# Mutations in a minibinder against mitochondrial nucleoside diphosphate kinase

The binder covers a largely helical, phenylalanine-rich stretch at the N-terminus of mitochondrial nucleoside diphosphate kinase, along with a patch of aromatic and charged residues from later in the chain. Every structure and binding outcome described here is computed rather than measured.

Target sequence: MFSRFARAFPKILASGASQRTFATVQKAFANPTSKKLIVGSSLLIGSAFATTSFVACENKSVPLVGLPGTNQERSFIAIKVSSTQRRLIGEIIARFEKKGFKLVGIKILVPTPEHAAKHYEDLNKKPFFNGLVKFFSSGAVVAMVFEGKDVVRTGRVLIGATDPSQSAPGTIRFDLCIETGRNIIHGSDSNESAAHEIALWFKEDEIANWVSTNPVYEKM

Starting binder, 90 residues in three helices: GKKKFNAEEGLELLIRILTDVVYGHDGVLLELEQSGRLTEETLFEVYPDMKEDFINRVAKYDLTQEQKDAYMEAFYNVMSQFYEVAKAEQ

This is the structural model for those sequences.
Amino acid sequence: MFSRFARAFPKILASGASQRTFATVQKAFANPTSKKLIVGSSLLIGSAFATTSFVACENKSVPLVGLPGTNQERSFIAIKVSSTQRRLIGEIIARFEKKGFKLVGIKILVPTPEHAAKHYEDLNKKPFFNGLVKFFSSGAVVAMVFEGKDVVRTGRVLIGATDPSQSAPGTIRFDLCIETGRNIIHGSDSNESAAHEIALWFKEDEIANWVSTNPVYEKM
Amino acid sequence: GKKKFNAEEGLELLIRILTDVVYGHDGVLLELEQSGRLTEETLFEVYPDMKEDFINRVAKYDLTQEQKDAYMEAFYNVMSQFYEVAKAEQ
Repeated sequence: MFSRFARAFPKILASGASQRTFATVQKAFANPTSKKLIVGSSLLIGSAFATTSFVACENKSVPLVGLPGTNQERSFIAIKVSSTQRRLIGEIIARFEKKGFKLVGIKILVPTPEHAAKHYEDLNKKPFFNGLVKFFSSGAVVAMVFEGKDVVRTGRVLIGATDPSQSAPGTIRFDLCIETGRNIIHGSDSNESAAHEIALWFKEDEIANWVSTNPVYEKM
Repeated sequence: GKKKFNAEEGLELLIRILTDVVYGHDGVLLELEQSGRLTEETLFEVYPDMKEDFINRVAKYDLTQEQKDAYMEAFYNVMSQFYEVAKAEQ
């Protein structure tokens, strides 16, 4: 038995709107552009980012968004807590700390519609945008910043696969029985996303640049 | 290296990935529907996981940024139409 969305899916694929997106896909494969990025905003962001990395060490010089590729790499982790019944926030934090990551920022808030709109700004022309903004701003979120080597990639591994059939024992999603769509946990999916999300959710005075005195856990 | 795709193979791959994501997450959507909770709001509870799953599946292939962008637009189109299906129940 399938949900009404899955039952609609074949008809959606056949729709004129879908066929237009499929034509665009075919054009992208028929006439591929160079794999190299065009010099522009991506390169500018990367260059500025790389330059500031070596000025900051473990203290007051660490940039708000962290230093990708170093021990001061930072990732944004968020928990939508409006539907949790089992007090999972503390357990999720404990798992990141046991993996050796430092908690350097944390707050709980109900995002404003303006904040939600900025968070999803790349979708602002999609038909579902206003509904998504309303949903995101309708309930409390615990927003966190964790710091450590490879925290972006390792954080995603620790959280576990979003595909229910691919969940692994030892991940947050598997061990805490977090069902898709009920206790949403998010980790930044790239260093670029982490920088955007951290800067949107945190001010510099909301991040603590403290120094770990037990490096064994950071190297594990 | 990774396989290079012509236009037909690129579209076939997209449809396979879309199909895997939609039906792979349908167990959750069906459970919500059977409990009377499948609404436009609960679609947004599942949407982030579906998006991340789609991105992870696409990342397994050596695609240009233009090809990935075209894939993402097709994914957003499917989600937009699911949103309209959710609204039609009201």

Each mutant is built on the template, the best design so far, and compared with it. Mutated residues always belong to the binder, and their partners to the target.

## E33K, E52K, E89D

E33 in helix 1 and E89 in helix 3 form salt bridges with target R7 and R4, respectively, and E52 in helix 2 with target R156. Calculations indicate that the mutant disfavors complex formation. D89 keeps its salt bridge, but K33 faces the like charge of R7, and K52 only grazes target D189. Reversing charges opposite arginines is the likely cost.

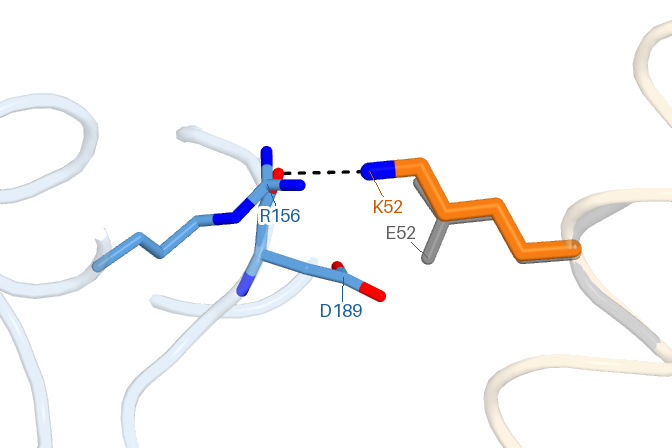
E52K near target R156 and D189, with the old binder overlaid on the new pose (old side chain gray, new orange, target blue). Here and below, any dashes link polar atoms that lie close in one sampled model; a bond that most other predictions lack is treated as absent in the text.

## E31D, N56D, A74V

E31 grazes target E179, N56 hydrogen-bonds to target R156, and A74 in helix 3 brushes target T21. If the binder takes on these mutations, engagement will likely be preserved, so the template stays. D56 forms a salt bridge with R156, the bulkier V74 reaches target T21 and F22, and D31 makes no lasting contact. The added contacts bring no evident net gain.

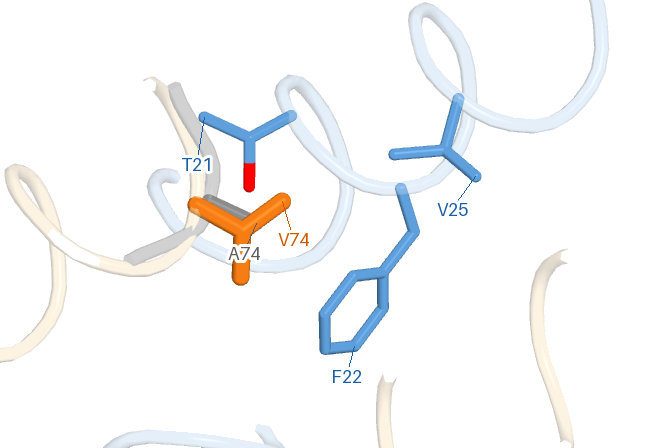
A74V beside target T21, F22 and V25.

## F5L, Q65K, Y71F

Binder F5, in the opening loop, rests on target F29. In helix 3, Q65 has no steady partner and Y71 lies against target V25 and F29. The mutant is expected to bind just as before and is not retained. L5 and F71 keep the same partners, suggesting that the tyrosine hydroxyl is dispensable, while K65 skims target K35 and L37.

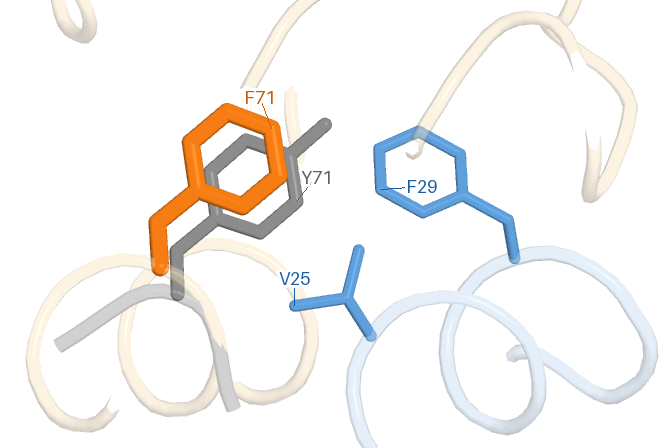
Y71F with target V25 and F29.

## E33D, D49H, D62W

E33 contacts target S3, R4 and R7, D49 in helix 2 touches target T162 and pairs with R173, and the loop residue D62 lacks a partner. Predicted affinity holds steady, leaving the template unchanged. D33 pairs with R4, H49 moves to target R182 and hydrogen-bonds to the N183 backbone, and W62 stays unengaged. The new polar contacts may offset the old.

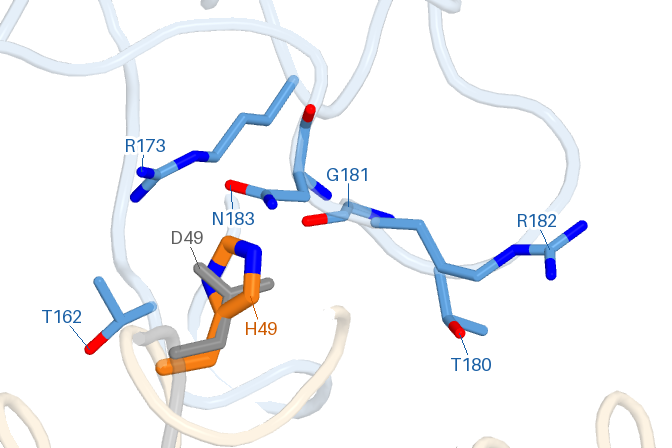
D49H among target T162, R173, R182 and N183.

## L18K, Y23R, D26N

In helix 1, L18 touches target F9, Y23 covers target F2, A6 and F9, and D26 hydrogen-bonds to target S3. The mutant matches the template in the predictions and is set aside. The pose shifts: K18 meets target F22, R23 disengages and N26 grazes F9. New packing of binder Y76 and M79 against target F128 may compensate.

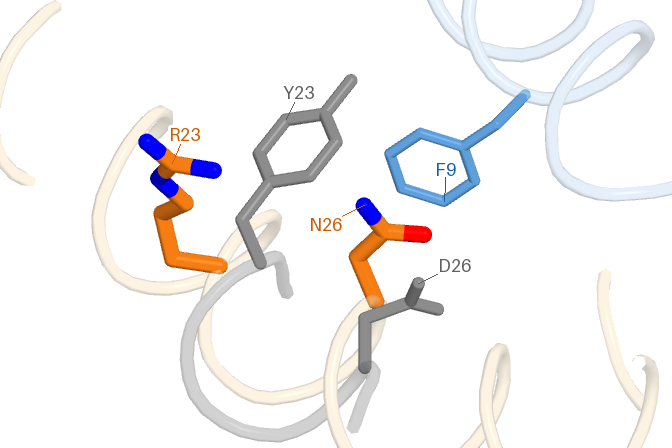
D26N and Y23R near target F9, with the old binder overlaid on the new pose.

## L14E, D26H, F44Y

L14 in helix 1 contacts target F22 and V25, D26 bonds to target S3, and F44 in helix 2 nestles among target F128, G131, L132 and F135. Modelled binding persists unchanged, as does the template. E14 loses most of its packing, H26 gives up the hydrogen bonds, and Y44 loses F128. Neighbors appear to fill in, with binder L18 reaching F22 and binder Y47 reaching F128.

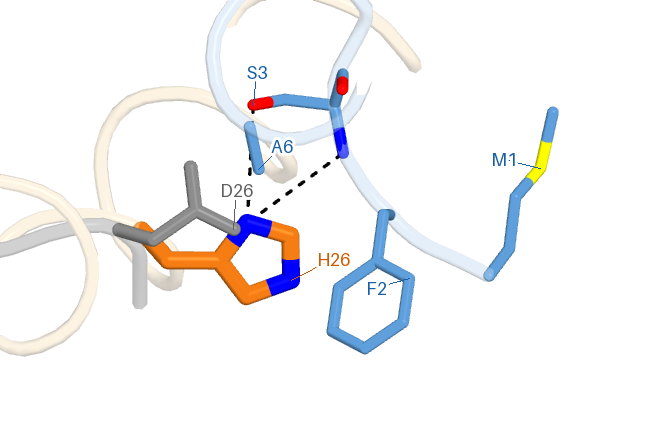
D26H beside target M1, F2, S3 and A6.

## A7G, L43F, L63F

A7 in helix 1 touches target Q26, L43 in helix 2 touches target F5, and the loop residue L63 touches target F29. Calculations indicate that these mutations favor complex formation, and the mutant becomes the template. F63 keeps F29, G7 only skims the target, and F43 has no steady contact. Binder T19 gains target F9, and binder H25 hydrogen-bonds to the target D163 backbone. Aromatic packing on F29 or a subtle reseating may help, but no mutation is isolated.

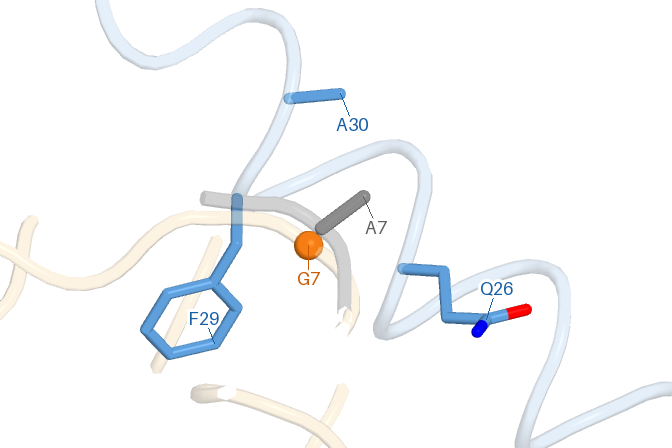
A7G near target Q26, F29 and A30.

## L29F, N56D, E89D

L29 in helix 1 and E89 have no steady partners in this template, while N56 bonds to target R156. With these changes, engagement will likely be impaired. Binder F29 reaches target F5, and D56 and D89 pair with target R156 and R4. However, binder T19 loses target F9 and binder H25 loses target T162 and its bond to D163, which may outweigh the new salt bridges.

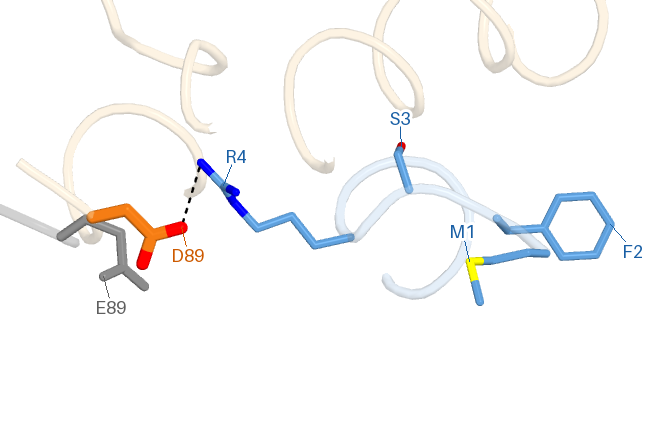
E89D with target M1, F2, S3 and R4.

## Q67Y, F82W, A88L

In helix 3, Q67 hydrogen-bonds to the target A28 backbone and touches target F29, F82 rests on target F9 and I12, and A88 is unengaged. The mutant is expected to bind far less avidly. Y67 keeps F29 but loses the hydrogen bond, W82 adds a bond to the target F5 backbone, and L88 finds no partner. The lost bond to A28 or the extra bulk at position 82 could be responsible.

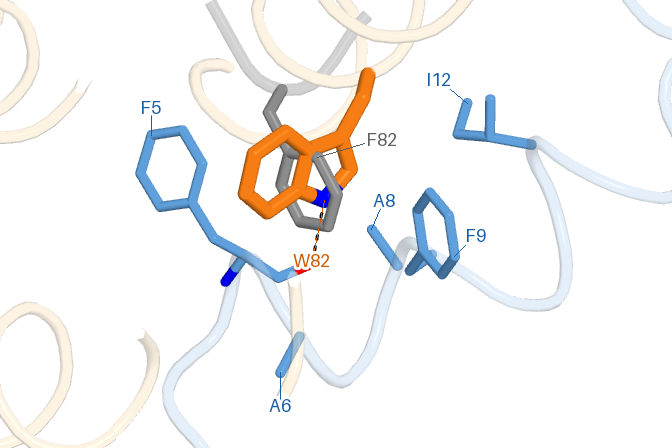
F82W among target F5, A6, A8, F9 and I12.

## E8Y, I15M, Q65E

In helix 1, E8 brushes target Q26 and I15 rests on target F22, while Q65 in helix 3 has no partner. Under these mutations, predicted affinity goes down. The three positions keep much the same contacts, and binder T19 loses target F9. So small a change leaves the decline largely unexplained.

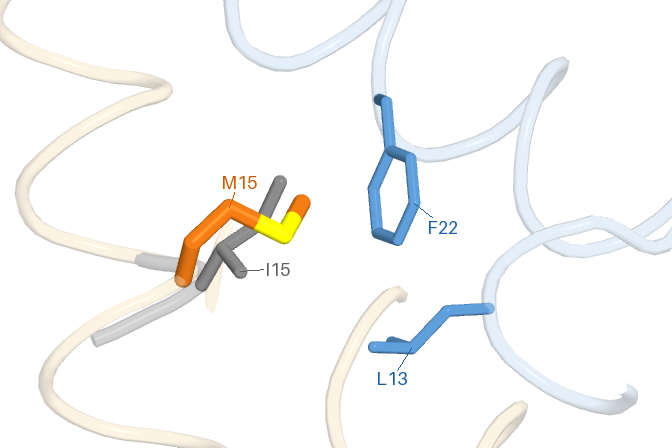
I15M beside target L13 and F22.

## G10Q, Y23F, A70H

G10 in helix 1 lies close to target V25 and F29, Y23 touches target F9, and A70 in helix 3 fits against target T24 and V25. The mutant falls far short of the template in the predictions. It adopts a different pose, with Q10 disengaged, F23 on target I12 and H70 on target S34. Enlarging the small residues that face V25 plausibly prevents the original fit.

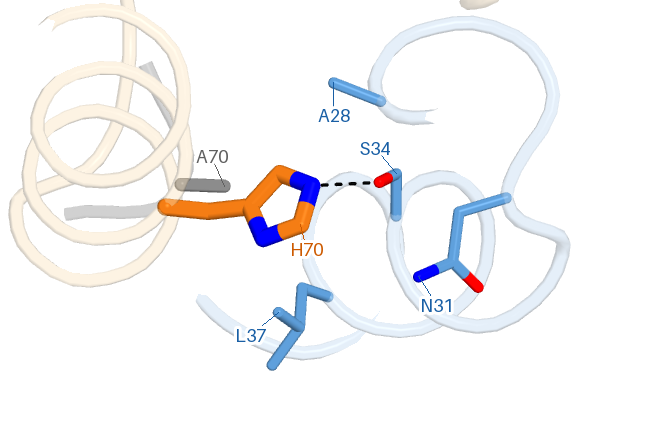
A70H near target A28, N31, S34 and L37, with the old binder overlaid on the new pose.

## R57Y, Q67S, E89Q

R57 in helix 2 forms a salt bridge with target D163, Q67 bonds to the target A28 backbone, and E89 is unengaged. Relative to the template, modelled binding deteriorates sharply. The mutant cannot be placed reliably, so its contacts are unknown. Tyrosine cannot supply the charge of R57, and serine may be too short to reach A28. Like Q67Y, the latter change accompanies a large loss, though neither is tested alone.

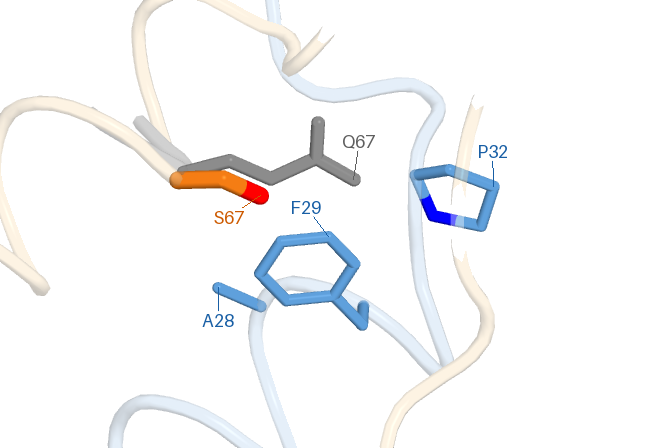
Q67S near target A28, F29 and P32, with the mutant overlaid on the template's pose.

## Y23T, E45D, Q81A

Y23 touches target F9, E45 in helix 2 lies on target F135, and Q81 in helix 3 touches target I12 and hydrogen-bonds to S15 and S18. Calculations indicate that the mutant disfavors complex formation. T23 disengages, D45 trades F135 for a salt bridge with target R182, and A81 keeps only I12. Shortening these side chains probably sacrifices more than the salt bridge returns.

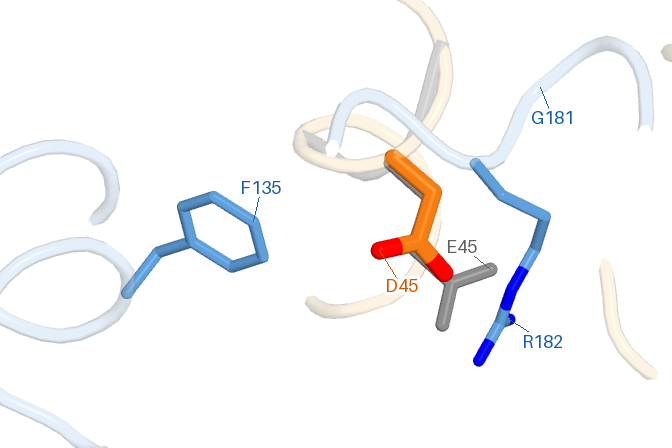
E45D with target F135, G181 and R182.

## E52F, Y71L, S80A

E52 pairs with target R156 and R173, Y71 contacts target V25 and F29, and S80 in helix 3 touches target P127 and F128. If the binder takes on these mutations, engagement will likely be severely impaired. L71 and A80 keep their partners, whereas F52 lies against target R156 and D189 without a salt bridge. Together with E52K, this suggests that the arginines need an acidic partner here.

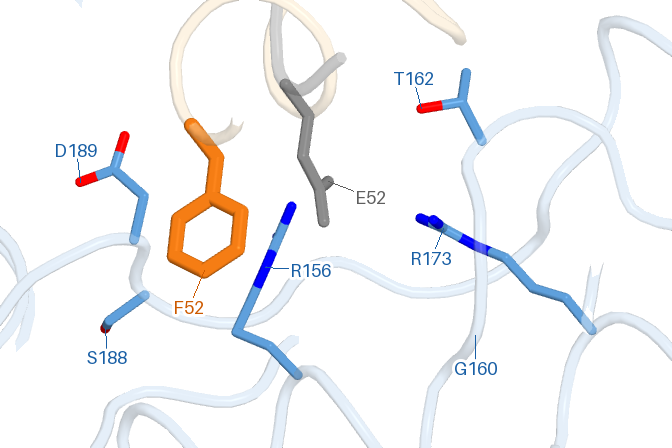
E52F among target R156, T162, R173 and D189.

## E33S, P48M, V85I

E33 touches target R7 and bonds to the A8 backbone, P48 in helix 2 has no steady partner, and V85 in helix 3 grazes target A8. The mutant is expected to bind more avidly and becomes the template. M48 reaches target Y120, F135 and N183, and its backbone hydrogen-bonds to N183, as can happen more readily without proline, which lacks an amide hydrogen. I85 meets target R4 and F5, while S33 only brushes F5. The added hydrophobic packing is a plausible source of the shared gain.

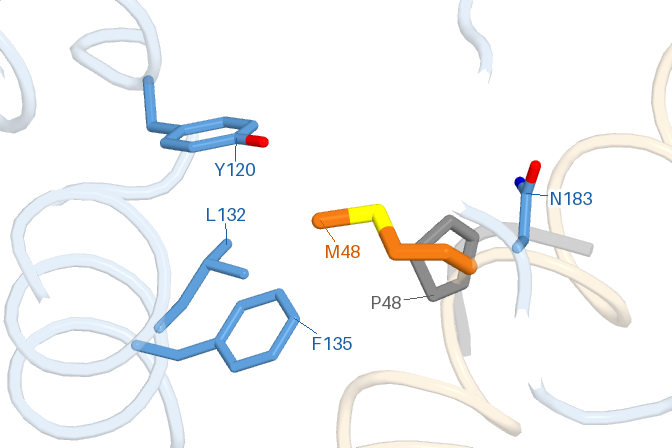
P48M among target Y120, L132, F135 and N183.

## E52D, Q65K, A74V

E52 now pairs with target R156 and hydrogen-bonds to H186, Q65 is unengaged, and A74 grazes target T21 and F22. Predicted affinity goes up, and all three mutations are carried forward. D52 pairs with both target R156 and R173, V74 packs against T21 and F22, and K65 skims target E192. Q65K and A74V each appeared in neutral mutants, which points toward the shorter acid, although the template has since changed.

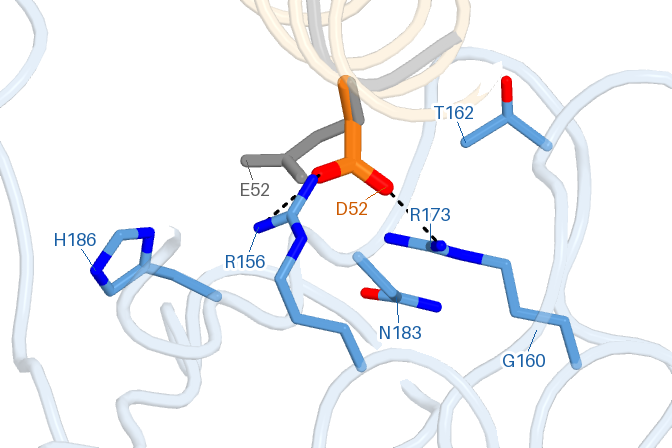
E52D with target R156, T162, R173 and H186.

## I15R, L18G, L38M

I15 contacts target L13 and F22, L18 touches target F9, and the loop residue L38 touches target F5. The mutant matches the template in the predictions and is not adopted. M38 keeps F5, while R15 and G18 retain only glancing contacts. Binder L14 gains F22 and binder V22 gains target A6, so helix 1 again seems able to redistribute its packing.

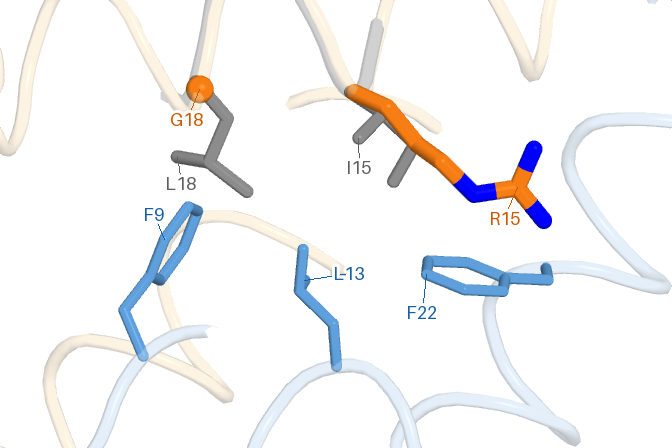
I15R and L18G near target F9, L13 and F22.

## E45N, S80L, I85L

E45 lies on target F135 and G181 and pairs with R182, S80 touches target P127 and F128, and I85 meets target R4 and F5. Modelled binding deteriorates sharply, so the template stands. N45 keeps only F135, while L80 and L85 retain their partners and binder Y83 loses P127. The lost salt bridge may contribute, and so may losing serine at position 80, since S80A also accompanies a large decline.

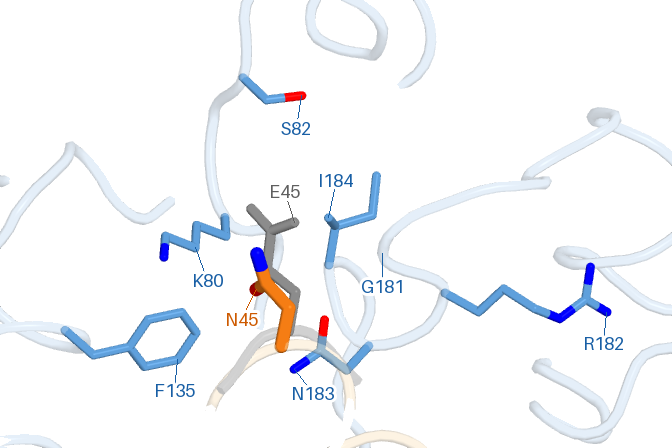
E45N with target F135, G181, R182 and I184.

## Final design

The best design carries A7G, E33S, L43F, P48M, E52D, L63F, Q65K, A74V and V85I. It is predicted to bind far better than the starting binder, with a confidently modelled interface.

Final sequence: GKKKFNGEEGLELLIRILTDVVYGHDGVLLELSQSGRLTEETFFEVYMDMKDDFINRVAKYDFTKEQKDAYMEVFYNVMSQFYEIAKAEQ

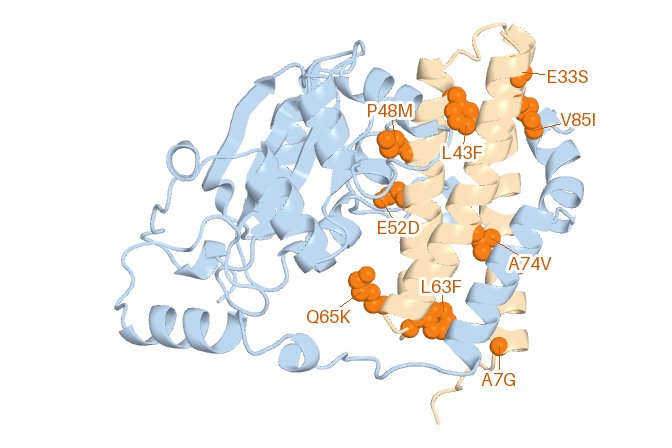
The final complex, with the target pale blue, the binder pale orange and side chains that differ from the start as orange spheres.

## What the predictions favor on this target

Because mutations are tested in groups, these preferences are inferences. The predictions favor hydrophobic coverage of the target's N-terminal helices: binder F82 and I85 around target F5 and F9, binder V74 against target T21 and F22, and aromatic residues at binder positions 63 and 71 against target F29. Binder positions 10 and 70, facing target V25, seem best kept small, and Q67 best kept for its bond to the target A28 backbone.

On the second patch, they favor an aromatic residue at binder position 44 and methionine at 48, both against target F135, with serine at 80 beside target P127 and F128. Complementary charges complete the interface: binder D52 opposite target R156 and R173, binder E45 opposite target R182, and binder R57 opposite target D163.

Binder positions 14, 18 and 26 appear tolerant, and an extra salt bridge does not by itself ensure better predicted binding. The changes to avoid are removing or reversing the charge at binder position 52, enlarging the small residues facing target V25, and replacing binder E45, Q67 or S80.